Designing a minibinder against Hydrogenimonas FlgN

The target was the flagellar protein FlgN from Hydrogenimonas, or possibly one domain of it. Its site was a long helical surface mixing hydrophobic and charged side chains, covered by the two helices of a 66-residue binder.

Target: MRMLKEYLDKAIEALNRLIELTQMDIDDIKVAKHPEMFERVKEKEEMIEKFESHKALIDREILKIAQAKPGSSLEDLLDEEMQERLAQLRTKLEELQEINRHYARFVITVGEFYNELYEEMFPVEKDGYTGRNTKLAALIEVRV

Starting binder: KKKKKKKALKRFKKSYEKFIKMFEEVKEESEKDDDDDDELVVLAKMIDVVLIFMRAVLLPVSFMFN

The two are predicted to dock like this:
């Protein structure tokens, strides 16, 4: 039980760090600090791995407790402090999802802007099966 | 290189709405269920969706903003 509390605290700490790092990414993308965002990818990956490691330890400890009392409910197996930490973990996941959703929207918007800019500077032939008419129409318009 | 960057962004756009929808569906499932064992299953599903989504965001960032 004491080890489970520690693992839960470490998992929550990792989620809090991920939220913080993602907020920093949002702040940076708004002012085009792309090198900082790129460098932060490694730190976010490391923190995701840290969270996964502690989640695996949490799962193992819960399994041990459940095996000691087969048929018991979670409420009977875990004390109030554990249940509070599980609720906190869920709250942090919801917060992380929301901030990550916001960041993802910025990434899409900025990425689309750069793709459009590149196409204007270096026109790309859209040579899919359905794009053949566009190529032919451009040839006709330019030469005639 | 440029073709790979466009492909990564395009794939991420398709997945973006799915990740959001998946997470909301898992949350709705938990609101209908009072069983403690179902609570751990819901939490595990929420973790999986959040982490997959986060990794999915890191990929286009690695290709587009370096």
């Amino acid at each position: 039980m004491r080890m489970l509390k520690e693992y839960l605290d470490k998992a929550i700490e990792a989620l809090n760090r991920l939220i913080e790092l993602t907020q920093m990414d949002i702040d940076d993308i708004k002012v085009a600090k792309h090198p900082e965002m790129f460098e932060r990818v490694k730190e976010k990956e490391e923190m995701i791995e840290k969270f996964e490691s502690h989640k695996a330890l949490i799962d193992r400890e819960i399994l041990k407790i459940a095996q000691a009392k087969p048929g018991s409910s979670l409420e009977d197996l875990l004390d109030e402090e554990m249940q509070e930490r599980l609720a906190q973990l869920r709250t942090k996941l919801e917060e992380l999802q929301e901030i990550n959703r916001h960041y993802a929207r910025f990434v899409i918007t900025v990425g689309e802007f750069y793709n459009e800019l590149y196409e204007e500077m270096f026109p790309v032939e859209k040579d899919g099966y359905t794009g053949r008419n566009t190529k032919l129409a451009a040839l006709i318009e330019v030469r005639v | 290189k440029k073709k790979k960057k466009k492909k990564a962004l395009k794939r991420f756009k398709k997945s973006y709405e799915k990740f959001i929808k998946m997470f909301e569906e898992v949350k709705e499932e938990s609101e209908k269920d009072d069983d403690d064992d179902d609570e751990l299953v819901v939490l595990a599903k929420m973790i999986d969706v959040v982490l997959i989504f986060m990794r999915a965001v890191l990929l286009p960032v690695s290709f587009m903003f370096n």

All structures and outcomes here came from prediction, not measurement, so real binding may differ. Substitutions were always in the binder, and each round built on the best design so far.

Round 1. With L to I at position 43, L to M at position 51 and L to I at position 58, the binder was predicted to bind just as strongly. I43 traded target L93 for L86, M51 traded target E52 for I48, and I58 lost target V41. These conservative swaps apparently just rearranged the packing, and the starting design stayed.

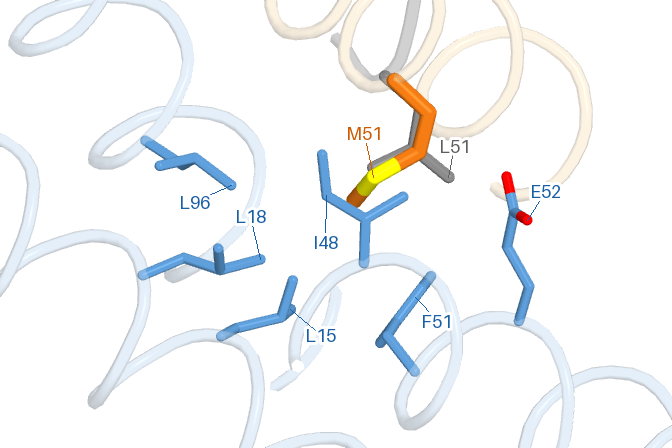
L to M at position 51 near target I48, F51 and E52, with the old side chain gray, the new one orange and target residues blue. The close-ups each come from a single predicted structure, whose polar contacts are dashed; the description keeps to bonds found in a majority of the models.

Round 2. For the binder carrying A to H at position 44, M to V at position 54 and R to Y at position 55, modelled association was on par with the start. H44 hydrogen-bonded to target D59, while the shorter V54 lost target L18 and Y55 gave up the salt bridge to target E52. The pose also shifted, complicating interpretation. Nothing was kept.

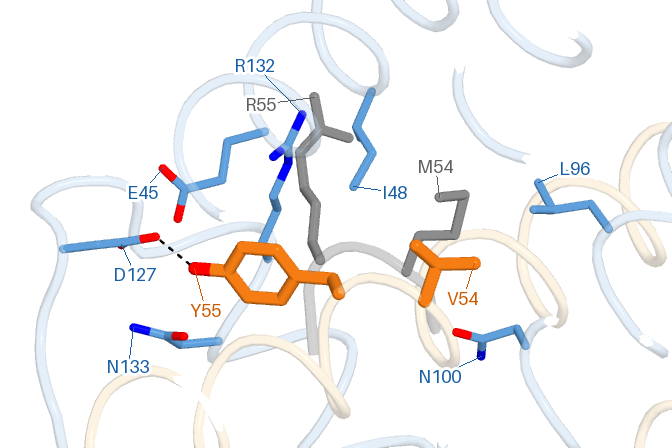
M to V at position 54 and R to Y at position 55, with target I48, L96 and N100.

Round 3. K to L at position 2, L to D at position 58 and M to Y at position 64 were tried, and predicted binding rose. L2 still lay against target Y118. Y64 retained target G111, added Y114 and hydrogen-bonded to N115. D58 sat near the like-charged target E45, which gained a salt bridge from binder R55. The tyrosine's reach was a plausible contributor, though nothing isolated it. All three were carried forward.

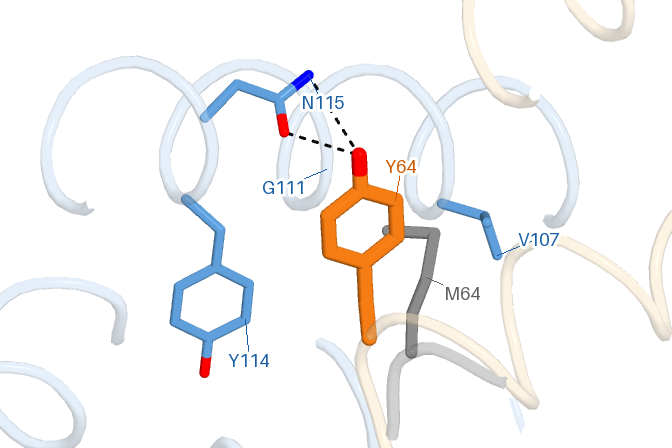
M to Y at position 64 beside target G111, Y114 and N115.

Round 4. Swapping in E to A at position 17, E to Q at position 39 and S to L at position 62 gave a weaker predicted binder. Position 17 had no stable contact either way, Q39 exchanged packing on target L74 for a hydrogen bond to R90, and L62 settled against target F38 and V41. The contacts did not clearly explain the drop, and the set was discarded.

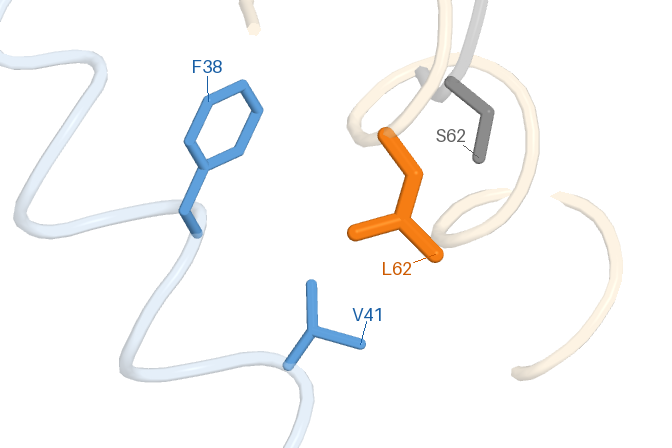
S to L at position 62 beside target F38 and V41.

Round 5. For predicted binding, D to G at position 37, M to I at position 46 and F to M at position 53 were strongly detrimental. Binder F53 had spanned target Q97, R101 and A104, whereas M53 kept Q97 and made a backbone hydrogen bond to N100. I46 traded target E94 for L93, and G37 lost a marginal contact with target L74. Losing the ring, or putting flexible glycine in a helix, may have hurt. None was kept.

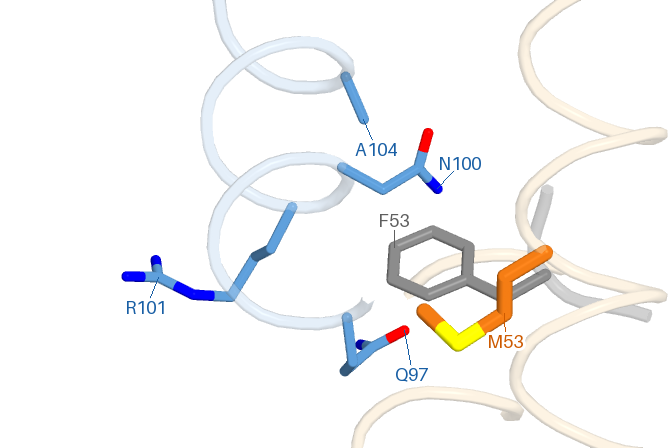
F to M at position 53 among target Q97, N100, R101 and A104.

Round 6. With F to H at position 12, Y to L at position 16 and D to E at position 58, the binder was expected to bind less strongly. H12 lost target A104 and I108, and L16 kept I108 but lost R101, A104 and R105. E58 formed a salt bridge with target K44 but approached the acidic D25. Thinner coverage by the first helix perhaps explained the result. The round 3 design stayed.

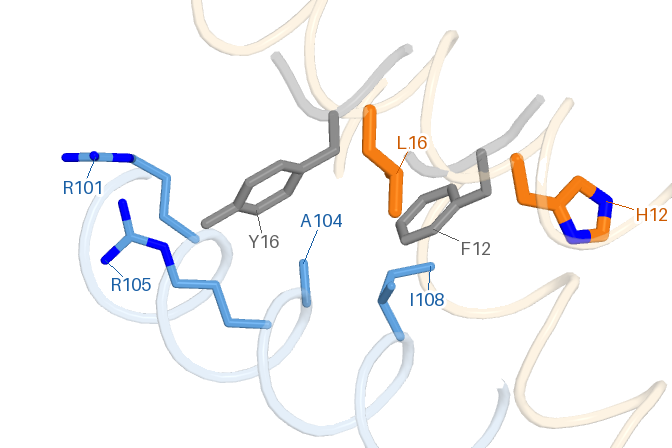
Y to L at position 16 and F to H at position 12, with target R101, A104, R105 and I108.

Round 7. For the binder carrying M to Y at position 46, I to D at position 47 and M to K at position 54, predicted association was heavily disfavored. No reliable pose emerged. Binder M46 had rested on target R90 and E94, I47 on F51, K55 and L93, and M54 on L18, I48, L96 and N100. Burying charges among those hydrophobic residues was probably costly, though the bulkier tyrosine could also have interfered. All were dropped.

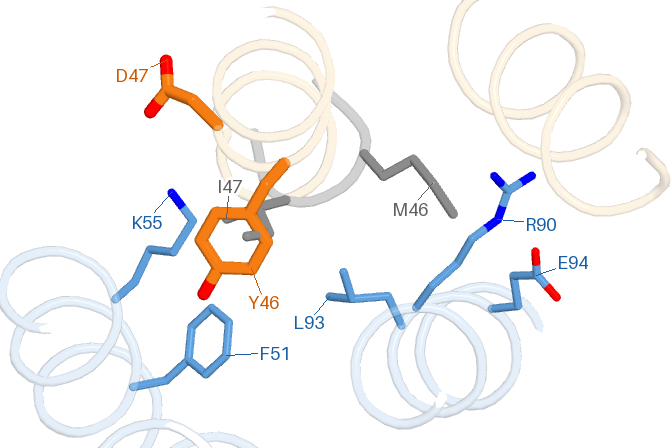
M to Y at position 46 and I to D at position 47, overlaid on the earlier design's pose near target F51, R90 and L93.

Round 8. K to S at position 1, K to A at position 18 and P to F at position 60 were tried, and modelled binding rose. Positions 1 and 18 made no lasting contact, and F60 lay on target V107 as proline had. Binder M46 and V50 gained target L93, and binder V57 gained A104. Removing a helix-disrupting proline may have improved the fit, but the lysine changes could also have mattered. This became the best design so far.

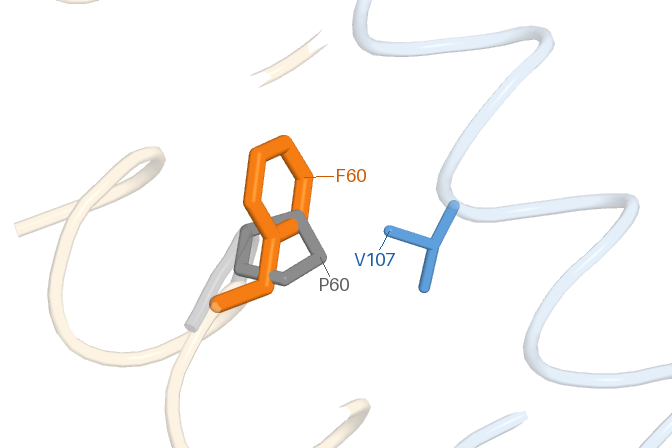
P to F at position 60 beside target V107.

Round 9. Swapping in A to D at position 44, V to T at position 57 and S to L at position 62 left predicted binding about level. D44 paired with target K55 but neared the like-charged D59. T57 kept valine's packing and hydrogen-bonded to target N100. L62 again reached target F38 and V41, suggesting it had not caused the round 4 drop alone. Nothing was adopted.

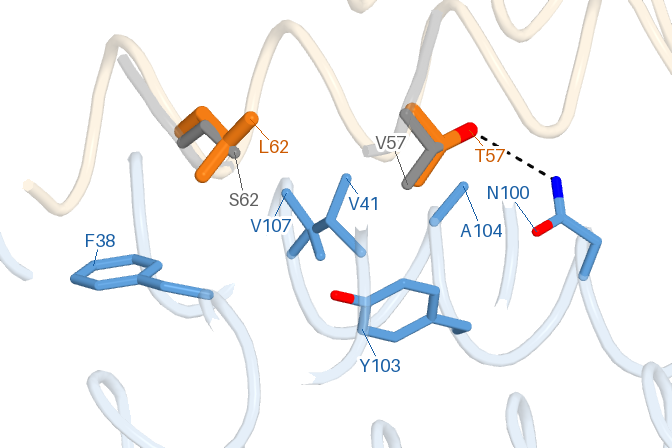
V to T at position 57 and S to L at position 62, with target F38, V41, N100 and Y103.

Round 10. For modelled binding, L to A at position 9, F to Y at position 12 and L to I at position 43 were neutral. A9 lost target I108, G111 and E112, while Y12 added packing on target A104 and V107 and a hydrogen bond to the A104 backbone. I43 moved from target R90 to L86. Gains and losses may have cancelled, and the round 8 design stayed.

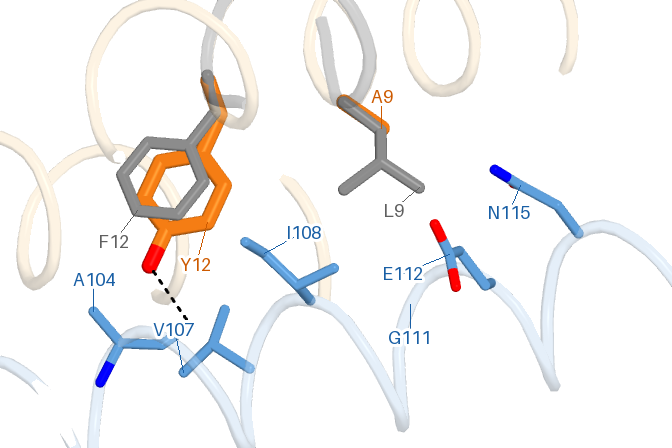
F to Y at position 12 and L to A at position 9, with target A104, V107, I108 and E112.

Round 11. With K to R at position 13, R to E at position 55 and Y to N at position 64, the binder was predicted to bind equally well. R13 preserved the salt bridge to target E112 but approached R105. E55 lost the bridges to target E45 and E52, and N64 made no persistent contact. The contacts did not explain this tolerance, which cautioned against crediting Y64 alone for round 3. None was kept.

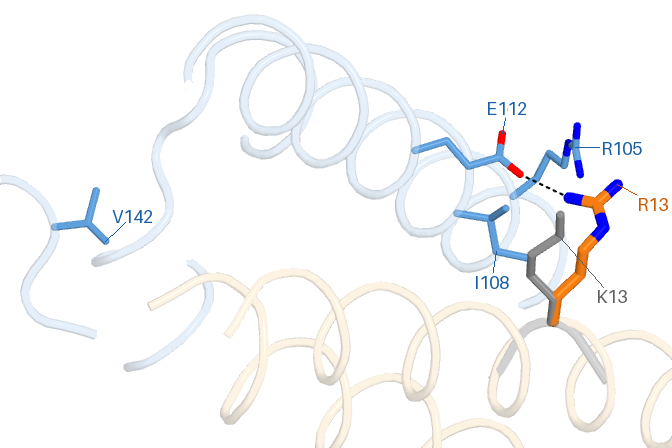
K to R at position 13 near target R105, I108 and E112.

Round 12. For the binder carrying F to Y at position 19, L to M at position 40 and D to N at position 58, computed association matched the best design so far. Y19 still only grazed target Q97, and M40 added target L86 to I62 and L74. N58 shed both the attraction to target K44 and the repulsion from D25, and hydrogen-bonded to E45, plausibly an even trade. The set was not retained.

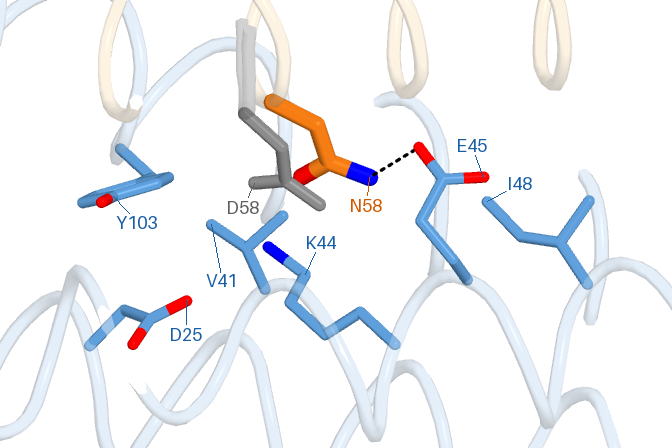
D to N at position 58 among target D25, V41, K44 and E45.

Round 13. L to R at position 2, Y to E at position 16 and L to W at position 51 were tried, and predicted binding held steady. R2 lost target E125, and E16 kept only target I108. The larger W51 reached target L18 and hydrogen-bonded to E52, possibly compensating, although binder M54 lost L18. The round 8 design stayed.

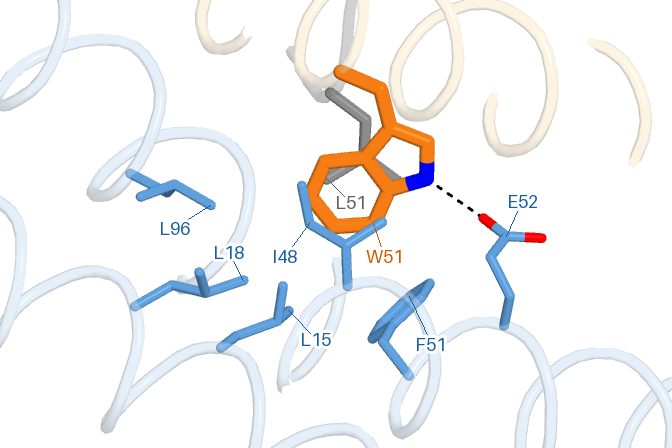
L to W at position 51 among target L18, I48, F51 and E52.

Round 14. Swapping in L to Y at position 2, L to M at position 43 and S to P at position 62 left expected binding essentially unchanged. Y2 hydrogen-bonded to target E119 and the N115 backbone, M43 added target L89, and P62 met target F38. Binder K6, L9 and Y64 lost some packing, perhaps offsetting this. Nothing was carried forward.

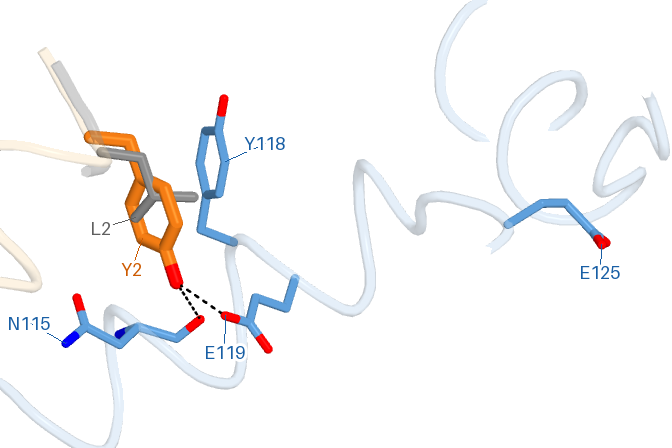
L to Y at position 2 near target N115, Y118 and E119.

Round 15. For predicted binding, L to K at position 9, Y to E at position 16 and M to Y at position 54 were detrimental. K9 lost target I108, and E16 traded most of tyrosine's packing for a salt bridge to target R105. Y54 added target K44 and I48, with hydrogen bonds to T22 and the L18 backbone. Since E16 had been tolerated in round 13, the lysine, a crowded Y54 or the combination seemed likelier causes. All were dropped.

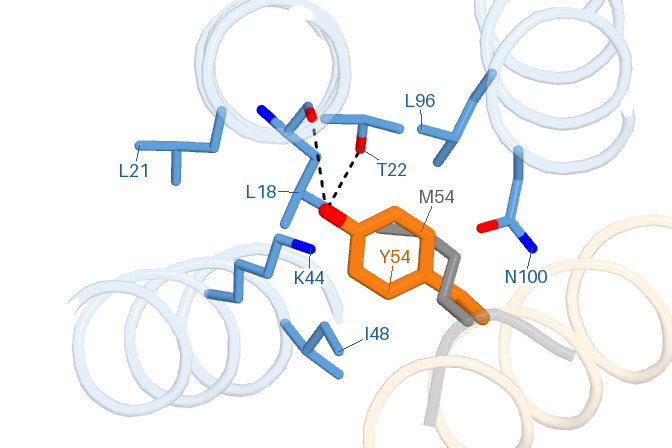
M to Y at position 54 among target L18, T22, I48 and L96.

Round 16. With F to K at position 19, F to Q at position 23 and F to V at position 60, the binder was predicted to bind less strongly. K19 lost its slight contact with target Q97, Q23 lost target E94, and V60 hardly reached target V107. Removing three rings probably weakened packing against the target, and perhaps between the binder's helices. None was kept.

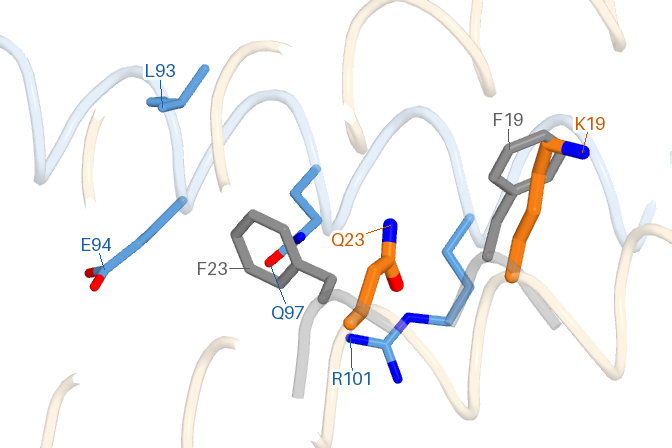
F to Q at position 23 and F to K at position 19, with target E94 and Q97.

The round 8 design was the best overall, with a confidently modelled interface and stronger predicted binding than the start. It carried S1, L2, A18, D58, F60 and Y64.

Final binder: SLKKKKKALKRFKKSYEAFIKMFEEVKEESEKDDDDDDELVVLAKMIDVVLIFMRAVDLFVSFYFN

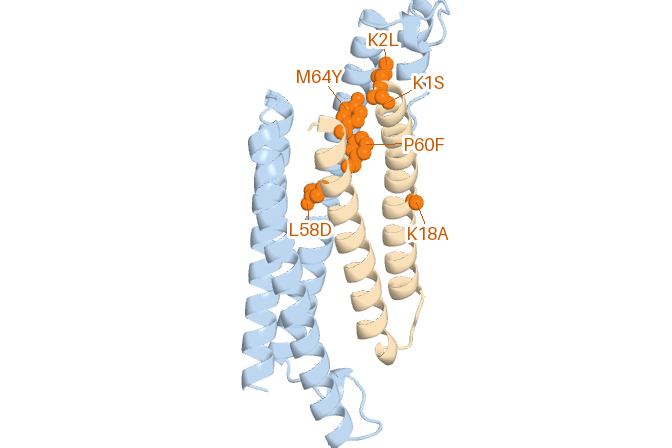
The final complex, with the target pale blue, the binder pale orange and side chains changed from the start as orange spheres.

Because substitutions always came in threes, advice on single positions remains inference. The predictions favored a hydrophobic center on the binder's second helix: M46, I47 and V50 around target L93, an aromatic F53 across target Q97 to A104, and methionine or valine at 54 against target L96. They also favored phenylalanine over proline or valine at 60, facing target V107. On the first helix, they favored keeping F23 against target E94 and Q97, and phenylalanine or tyrosine at 12 against target I108. Binder positions 2, 43, 51, 55, 58 and 64 accepted alternatives, and extra hydrogen bonds were no guarantee of improvement. The predictions argued most against the sets that put charges at 47 and 54 or paired a helix glycine with loss of F53, both of which also replaced M46, and more moderately against removing several aromatic side chains at once.